# A nanobody interface on a bacterial oxidoreductase dimerisation domain

A binder that covers a surface of loops, charged side chains and hydrophobic patches must gain nonpolar contact while replacing the hydrogen bonds that polar groups made with water. This was the problem posed by a bacterial pyridine nucleotide-disulphide oxidoreductase dimerisation domain-containing protein. All structures and binding effects described here were inferred by computation, not observed in experiments.

Target sequence: MAYTGLNEVEARRAGFHPVSGFVTVQSRATAYPGASPIHIRLVADRPTGRLLGAQMVGKEGAVGRTNVVAACLHRPTPLEELALMDLCYAPPFSPSWDPLHIAAQECLKKF

Starting nanobody (VHH), numbered sequentially: EVQLVESGGGVVQPGGSLRLSCVASRIPVRNHNMAWYRQTPGNQRDWLATIFSSGRLSYADSVKGRFTVSRDNAKNTVYLQMNSLRPEDTALYYCRDFAYDYWGQGTLVTVSS

Backbone model:
Amino acid sequence: MAYTGLNEVEARRAGFHPVSGFVTVQSRATAYPGASPIHIRLVADRPTGRLLGAQMVGKEGAVGRTNVVAACLHRPTPLEELALMDLCYAPPFSPSWDPLHIAAQECLKKF
Amino acid sequence: EVQLVESGGGVVQPGGSLRLSCVASRIPVRNHNMAWYRQTPGNQRDWLATIFSSGRLSYADSVKGRFTVSRDNAKNTVYLQMNSLRPEDTALYYCRDFAYDYWGQGTLVTVSS
């Protein structure tokens, strides 16, 4: 498991109003060797829409994507920005929609 | 330089409705995330609702279904429509801009029989 920032319990204790989005997607385009499931949970604050944290599990790509979230947490970053953020796309290393974009979209549905 | 001015507060009976207004200057409300909070004496400000620049809405569980946040870009105004008001909704209501962390002066809502 790779993680950064706050989970829901920690976010509530810190005075935020957390909401989570959870997805299971493939780490890269399924046509390429080495695709495997990645489980992503994003935590955001309902009043501000800012990203608060992430927890990820997978054989491939979890640590790297957790670091994208960690970089975003150096200052308040809206979850909506992560959903549209221009991230590296390079088959065979990622699907055309990054797992982080899908996770952010699922989290935004919970607002 | 940014100013947020709330208005529309007053005295209303339980079950009644009020619409609060927040007029902004020097920022276009369409480009900012804007929120409503309320405060009772001796307590911290409680978040009620947010309207995001995208148009997405978010509500605290305590007001969901009773309160609606909206904006009018032509008037540079954010509204809070409050329905089915209860005595516990009595508070000073604030508008907040998150981009510059500005607050208005507040407008008082009193719900009493």

In the starting model, the binder's CDR2, framework W47 and CDR3 residue F98 gathered around target residues R46 to G49. CDR2 also reached the target's helical E80 and L108 and its terminal F111. Each mutant was built from the current lead, initially this design, and compared with it. All mutations refer to the binder.

## The region around target E80

S54Y with F98W was predicted to weaken binding greatly. Binder S54, in CDR2, had hydrogen-bonded to target E80, while F98 lay against target P47 and T48. The mutant could not be placed reliably. Both side chains grew, so crowding was plausible at either position.

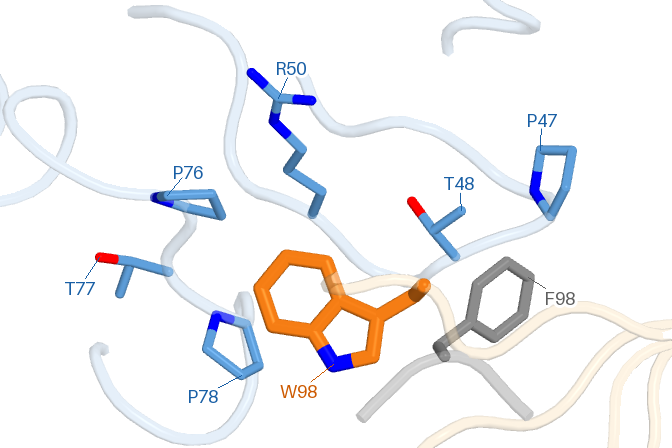
F98W near target P47, T48, R50 and P76 to P78, with the old side chain gray, the new one orange and target residues blue. Here and below, any dashes link polar atoms that lie close in one sampled model; a bond that most other predictions lack is treated as absent in the text.

R56I with R96K was expected to enhance affinity, and became the current lead. In CDR2, R56 had formed a salt bridge with target E80 and a hydrogen bond to the target L108 backbone; isoleucine simply rested against E80. Neither residue at CDR3 position 96 made a steady contact. The contacts did not explain the gain, but the salt bridge was evidently dispensable in this combination.

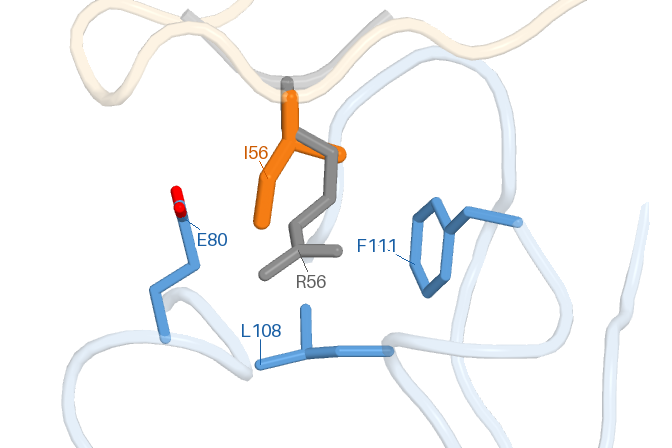
R56I beside target E80, L108 and F111.

## The face along target R46 to G49

Predicted affinity decreased sharply with S58G. This CDR2 serine had hydrogen-bonded to the target R46 backbone and lain against target F111, whereas glycine only grazed F111. Losing the hydroxyl and loosening the backbone probably both carried a cost.

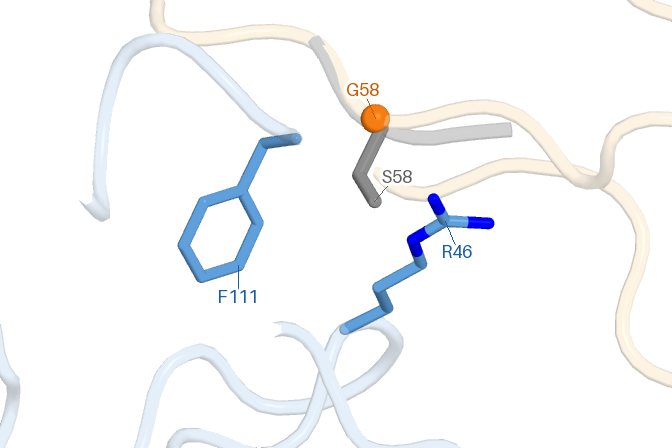
S58G with target R46 and F111.

F52N and Y59R together gave a large predicted loss. Binder F52 had covered target T48, G49 and F111, and the Y59 backbone had hydrogen-bonded to target R46. No dependable complex emerged. Asparagine removed an aromatic surface and arginine added positive charge near R46, so either CDR2 mutation could have been responsible.

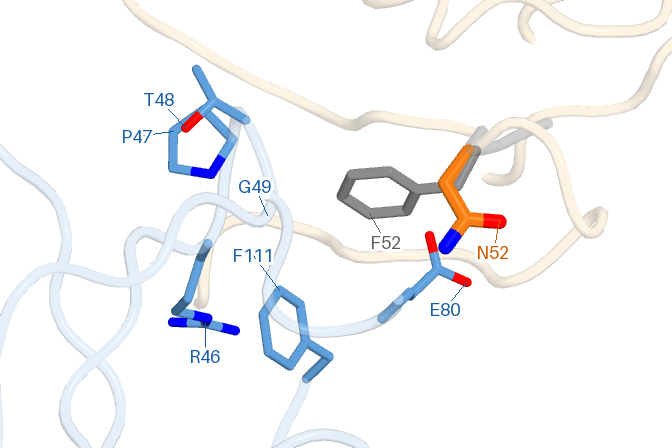
F52N laid onto the earlier design's pose, with target R46 to G49, E80 and F111.

The F52M, L57T mutant also ranked far lower, and its position on the target was uncertain. Methionine kept position 52 hydrophobic but lacked the flat ring that had met target T48, G49 and F111. Shape may therefore have mattered, although replacing CDR2 residue L57, which had just brushed F111, confounded the comparison.

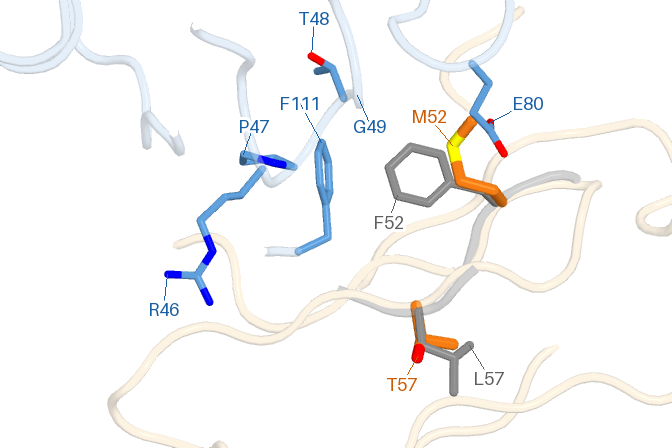
F52M and L57T laid onto the earlier design's pose, near target R46 to G49, E80 and F111.

F98Y left predicted affinity essentially unchanged and was not kept. Both rings lay against target P47 and T48, suggesting that this pose had room for the hydroxyl but no use for it.

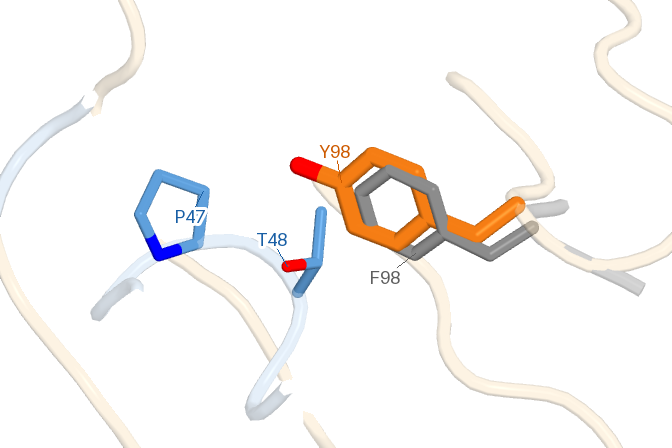
F98Y against target P47 and T48.

T50D was expected to reduce affinity severely. Binder T50, in CDR2, had touched target P47 and hydrogen-bonded to its backbone; with aspartate, no convincing pose was found. A carboxylate cannot donate a hydrogen bond to a carbonyl, and burying its charge there was probably costly.

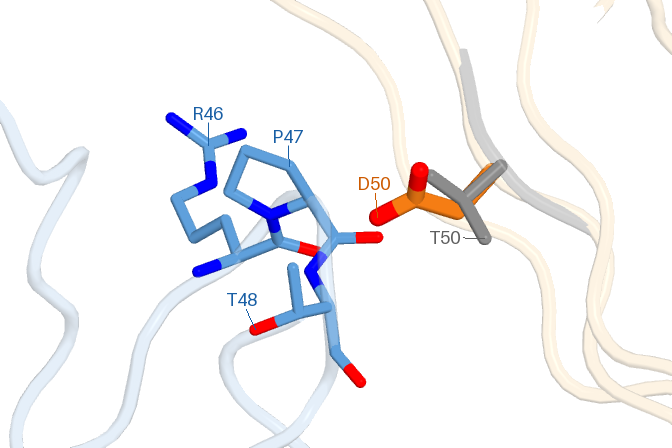
T50D laid onto the earlier design's pose, beside target R46, P47 and T48.

Combining S58R with Y59F produced a steep predicted loss. Both original residues had hydrogen-bonded to target R46, and the mutant had no reliable placement. Because position 59 bonded through its backbone, which phenylalanine retains, the bulky cation near R46 was the likelier cause, though it was not tested alone.

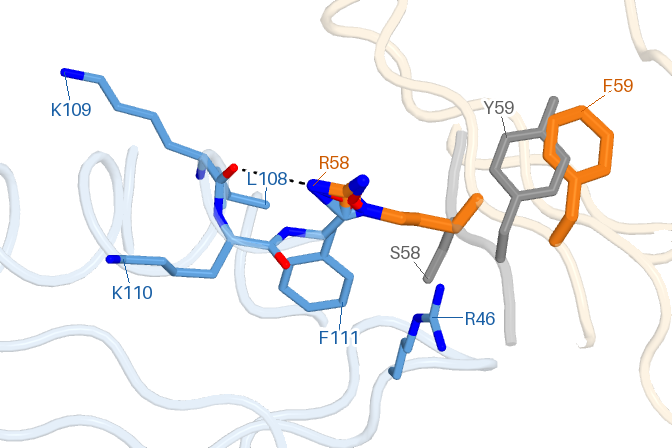
S58R and Y59F with target R46 and L108 to F111.

## CDR3 and the neighbouring loops

A99P was predicted to strengthen binding and was carried forward. The CDR3 alanine had made no steady contact, and proline only skimmed target P76, but the interface shifted around it. Binder N33, in CDR1, gained hydrogen bonds to target E80 and the T48 backbone. Binder S58 moved its bond from the backbone of target R46 to the side chain, while binder S54 lost its bond to E80 and binder W47 left target H17.

In this new lead, F98 reached target T48, R50, P76, T77 and P78. Proline restricts backbone motion and may have held CDR3 in a shape suited to this broader contact.

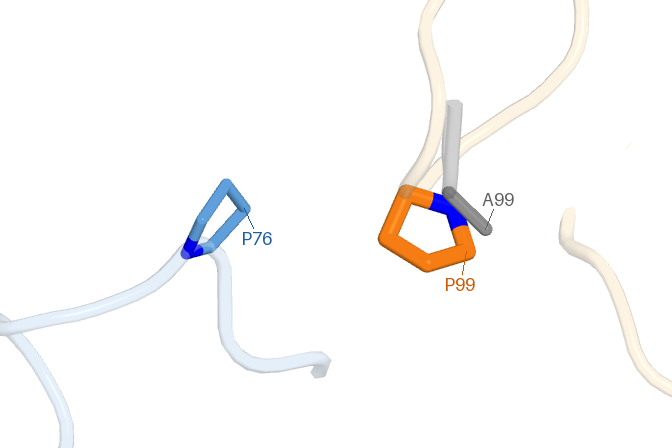
A99P near target P76, with the old binder laid onto the new pose.

S54Y with F98L ranked far lower. Tyrosine made fuller contact with target E80 than serine had, but leucine kept only target T48 from the patch F98 had covered. Binder N33 lost its bond to T48 and binder S58 left target F111. A regained salt bridge between binder D61 and target R46 apparently could not compensate.

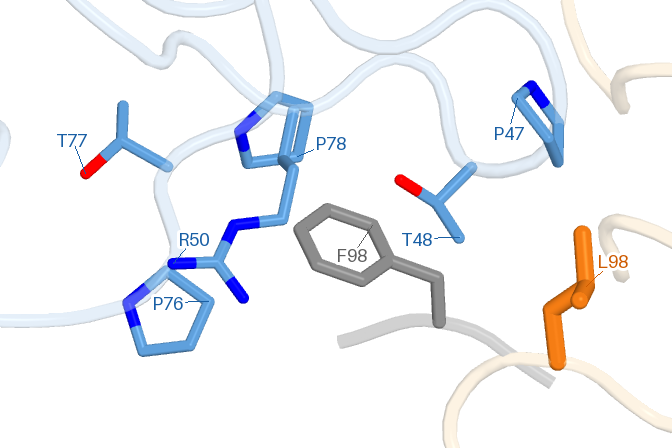
F98L with target P47, T48, R50 and P76 to P78.

For N33H with S53T, predicted affinity fell steeply. Binder N33 had bridged the target T48 backbone and E80, which CDR2 residue S53 only brushed. The mutant's pose was unresolved. Histidine may have been unable to reproduce the amide's bonding geometry, although the branched threonine could also have interfered.

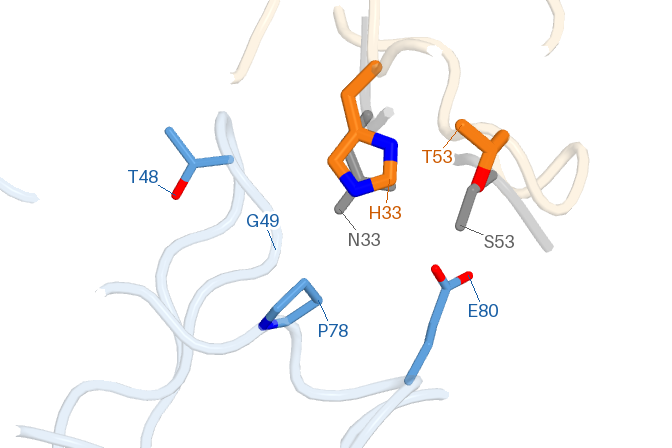
N33H and S53T near target T48, G49, P78 and E80.

K96R with F98L was predicted to weaken binding markedly, and yielded no trustworthy complex. Binder K96 had only slight contact with target T48, and arginine had occupied that position in the starting design. Suspicion thus fell mainly on losing the F98 ring and its broad contact.

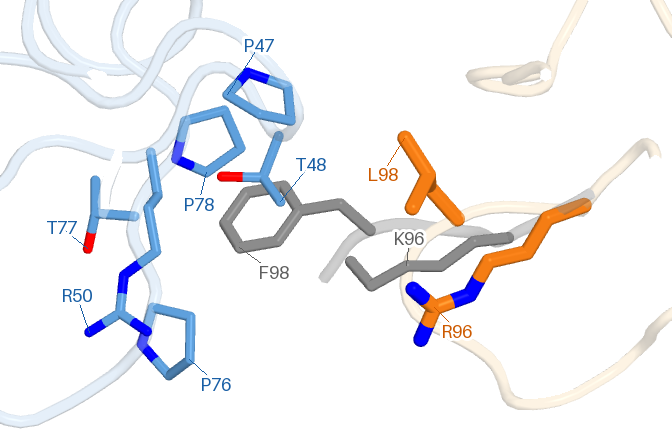
F98L and K96R near target P47, T48, R50 and P76 to P78.

F98Y, now made in the lead carrying P99, was expected to reduce affinity. Tyrosine touched only target T48. Binder N33 lost both its hydrogen bonds, while binder W47, S54 and S58 regained contacts seen before A99P. The once-neutral hydroxyl seemed incompatible with the ring's new seat, illustrating how a mutation's effect can depend on its background.

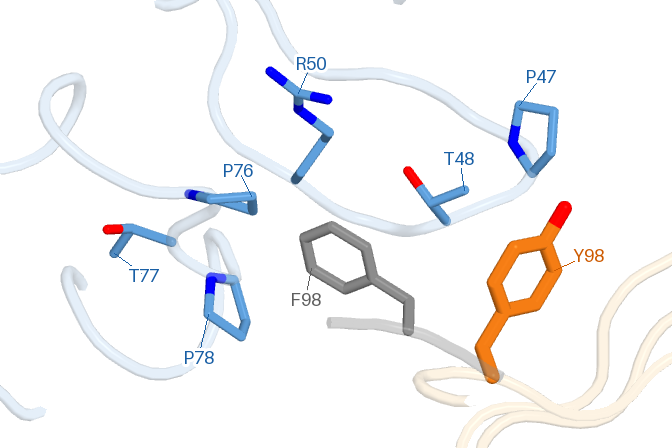
F98Y with target P47, T48, R50 and P76 to P78.

## The CDR2 contact with target G49 and F111

Pairing F52N with F98L brought a large predicted loss and no credible pose. Binder F52 had contacted target T48, G49, E80 and F111, while F98 spanned T48, R50 and P76 to P78. Removing both rings probably stripped away too much packing, though their shares could not be separated.

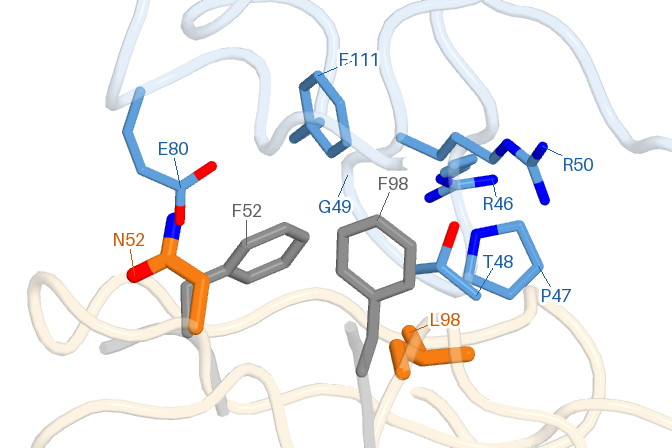
F98L and F52N laid onto the earlier design's pose, with target R46 to R50, E80 and F111.

With F52Y and S53M, predicted affinity increased, and this mutant became the current lead. Tyrosine kept the ring's contact with target G49 and F111, gave up T48 and E80, and hydrogen-bonded to the R46 backbone. Methionine lay along target P78 and E80, where serine had hardly reached. Binder P99 also met P78, while binder S58 lost its packing against F111. Either the new bond or the added nonpolar contact could have supplied the gain.

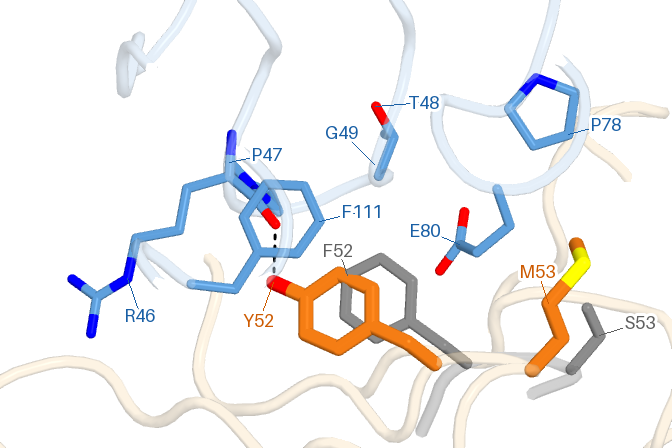
F52Y and S53M among target R46 to G49, P78, E80 and F111.

Y52K ranked far lower and could not be positioned with confidence. Lysine offered no ring for target G49 and F111, and brought positive charge to where tyrosine had bonded to the target R46 backbone. Like the asparagine and methionine mutants, it suggested that this position needed an aromatic residue.

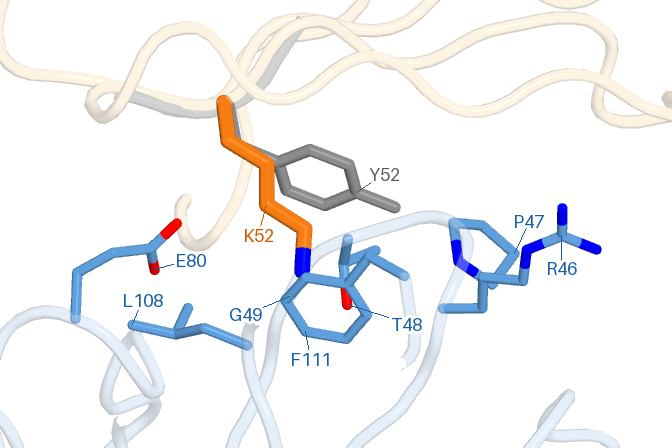
Y52K laid onto the earlier design's pose, with target R46 to G49, E80, L108 and F111.

## The interface as a whole

The best design carried F52Y, S53M, R56I, R96K and A99P. It ranked far higher than the starting nanobody, and its interface was predicted with confidence.

Final sequence: EVQLVESGGGVVQPGGSLRLSCVASRIPVRNHNMAWYRQTPGNQRDWLATIYMSGILSYADSVKGRFTVSRDNAKNTVYLQMNSLRPEDTALYYCKDFPYDYWGQGTLVTVSS

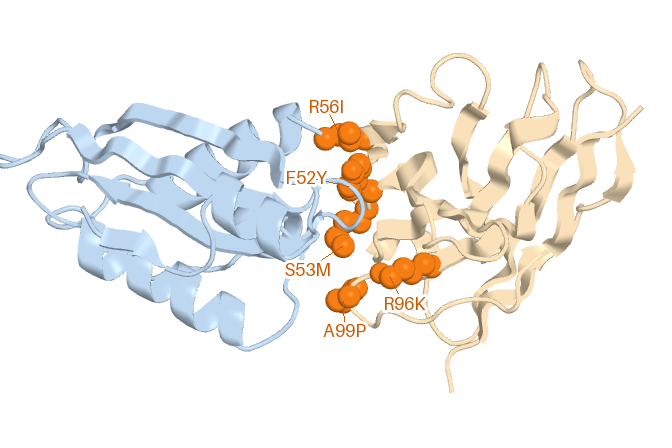
The final complex, with the target pale blue, the binder pale orange and side chains that differ from the start shown as orange spheres.

The predictions favored aromatic packing supported by neutral hydrogen-bonding groups. Binder position 52 suited a ring against target G49 and F111, with tyrosine also reaching the R46 backbone. Position 98 suited phenylalanine against target T48, R50 and P76 to P78, aided by proline at 99. Small polar side chains at binder N33, T50 and S58 bonded to the target's R46 to T48 loop, with N33 also engaging E80, while binder W47 and the Y59 backbone added contact with R46. Hydrophobic M53 near target P78 and I56 near target L108 fitted well, though each arrived with another mutation.

The models argued against a nonaromatic residue at binder position 52, aspartate at 50, glycine at 58 and, once P99 was present, tyrosine at 98. Leucine or tryptophan at 98, tyrosine at 54, histidine at 33 and arginine at 58 or 59 were also suspect, though tested only in pairs. Despite the charges on target R46 and E80, the design with the highest predicted affinity formed no salt bridge to either.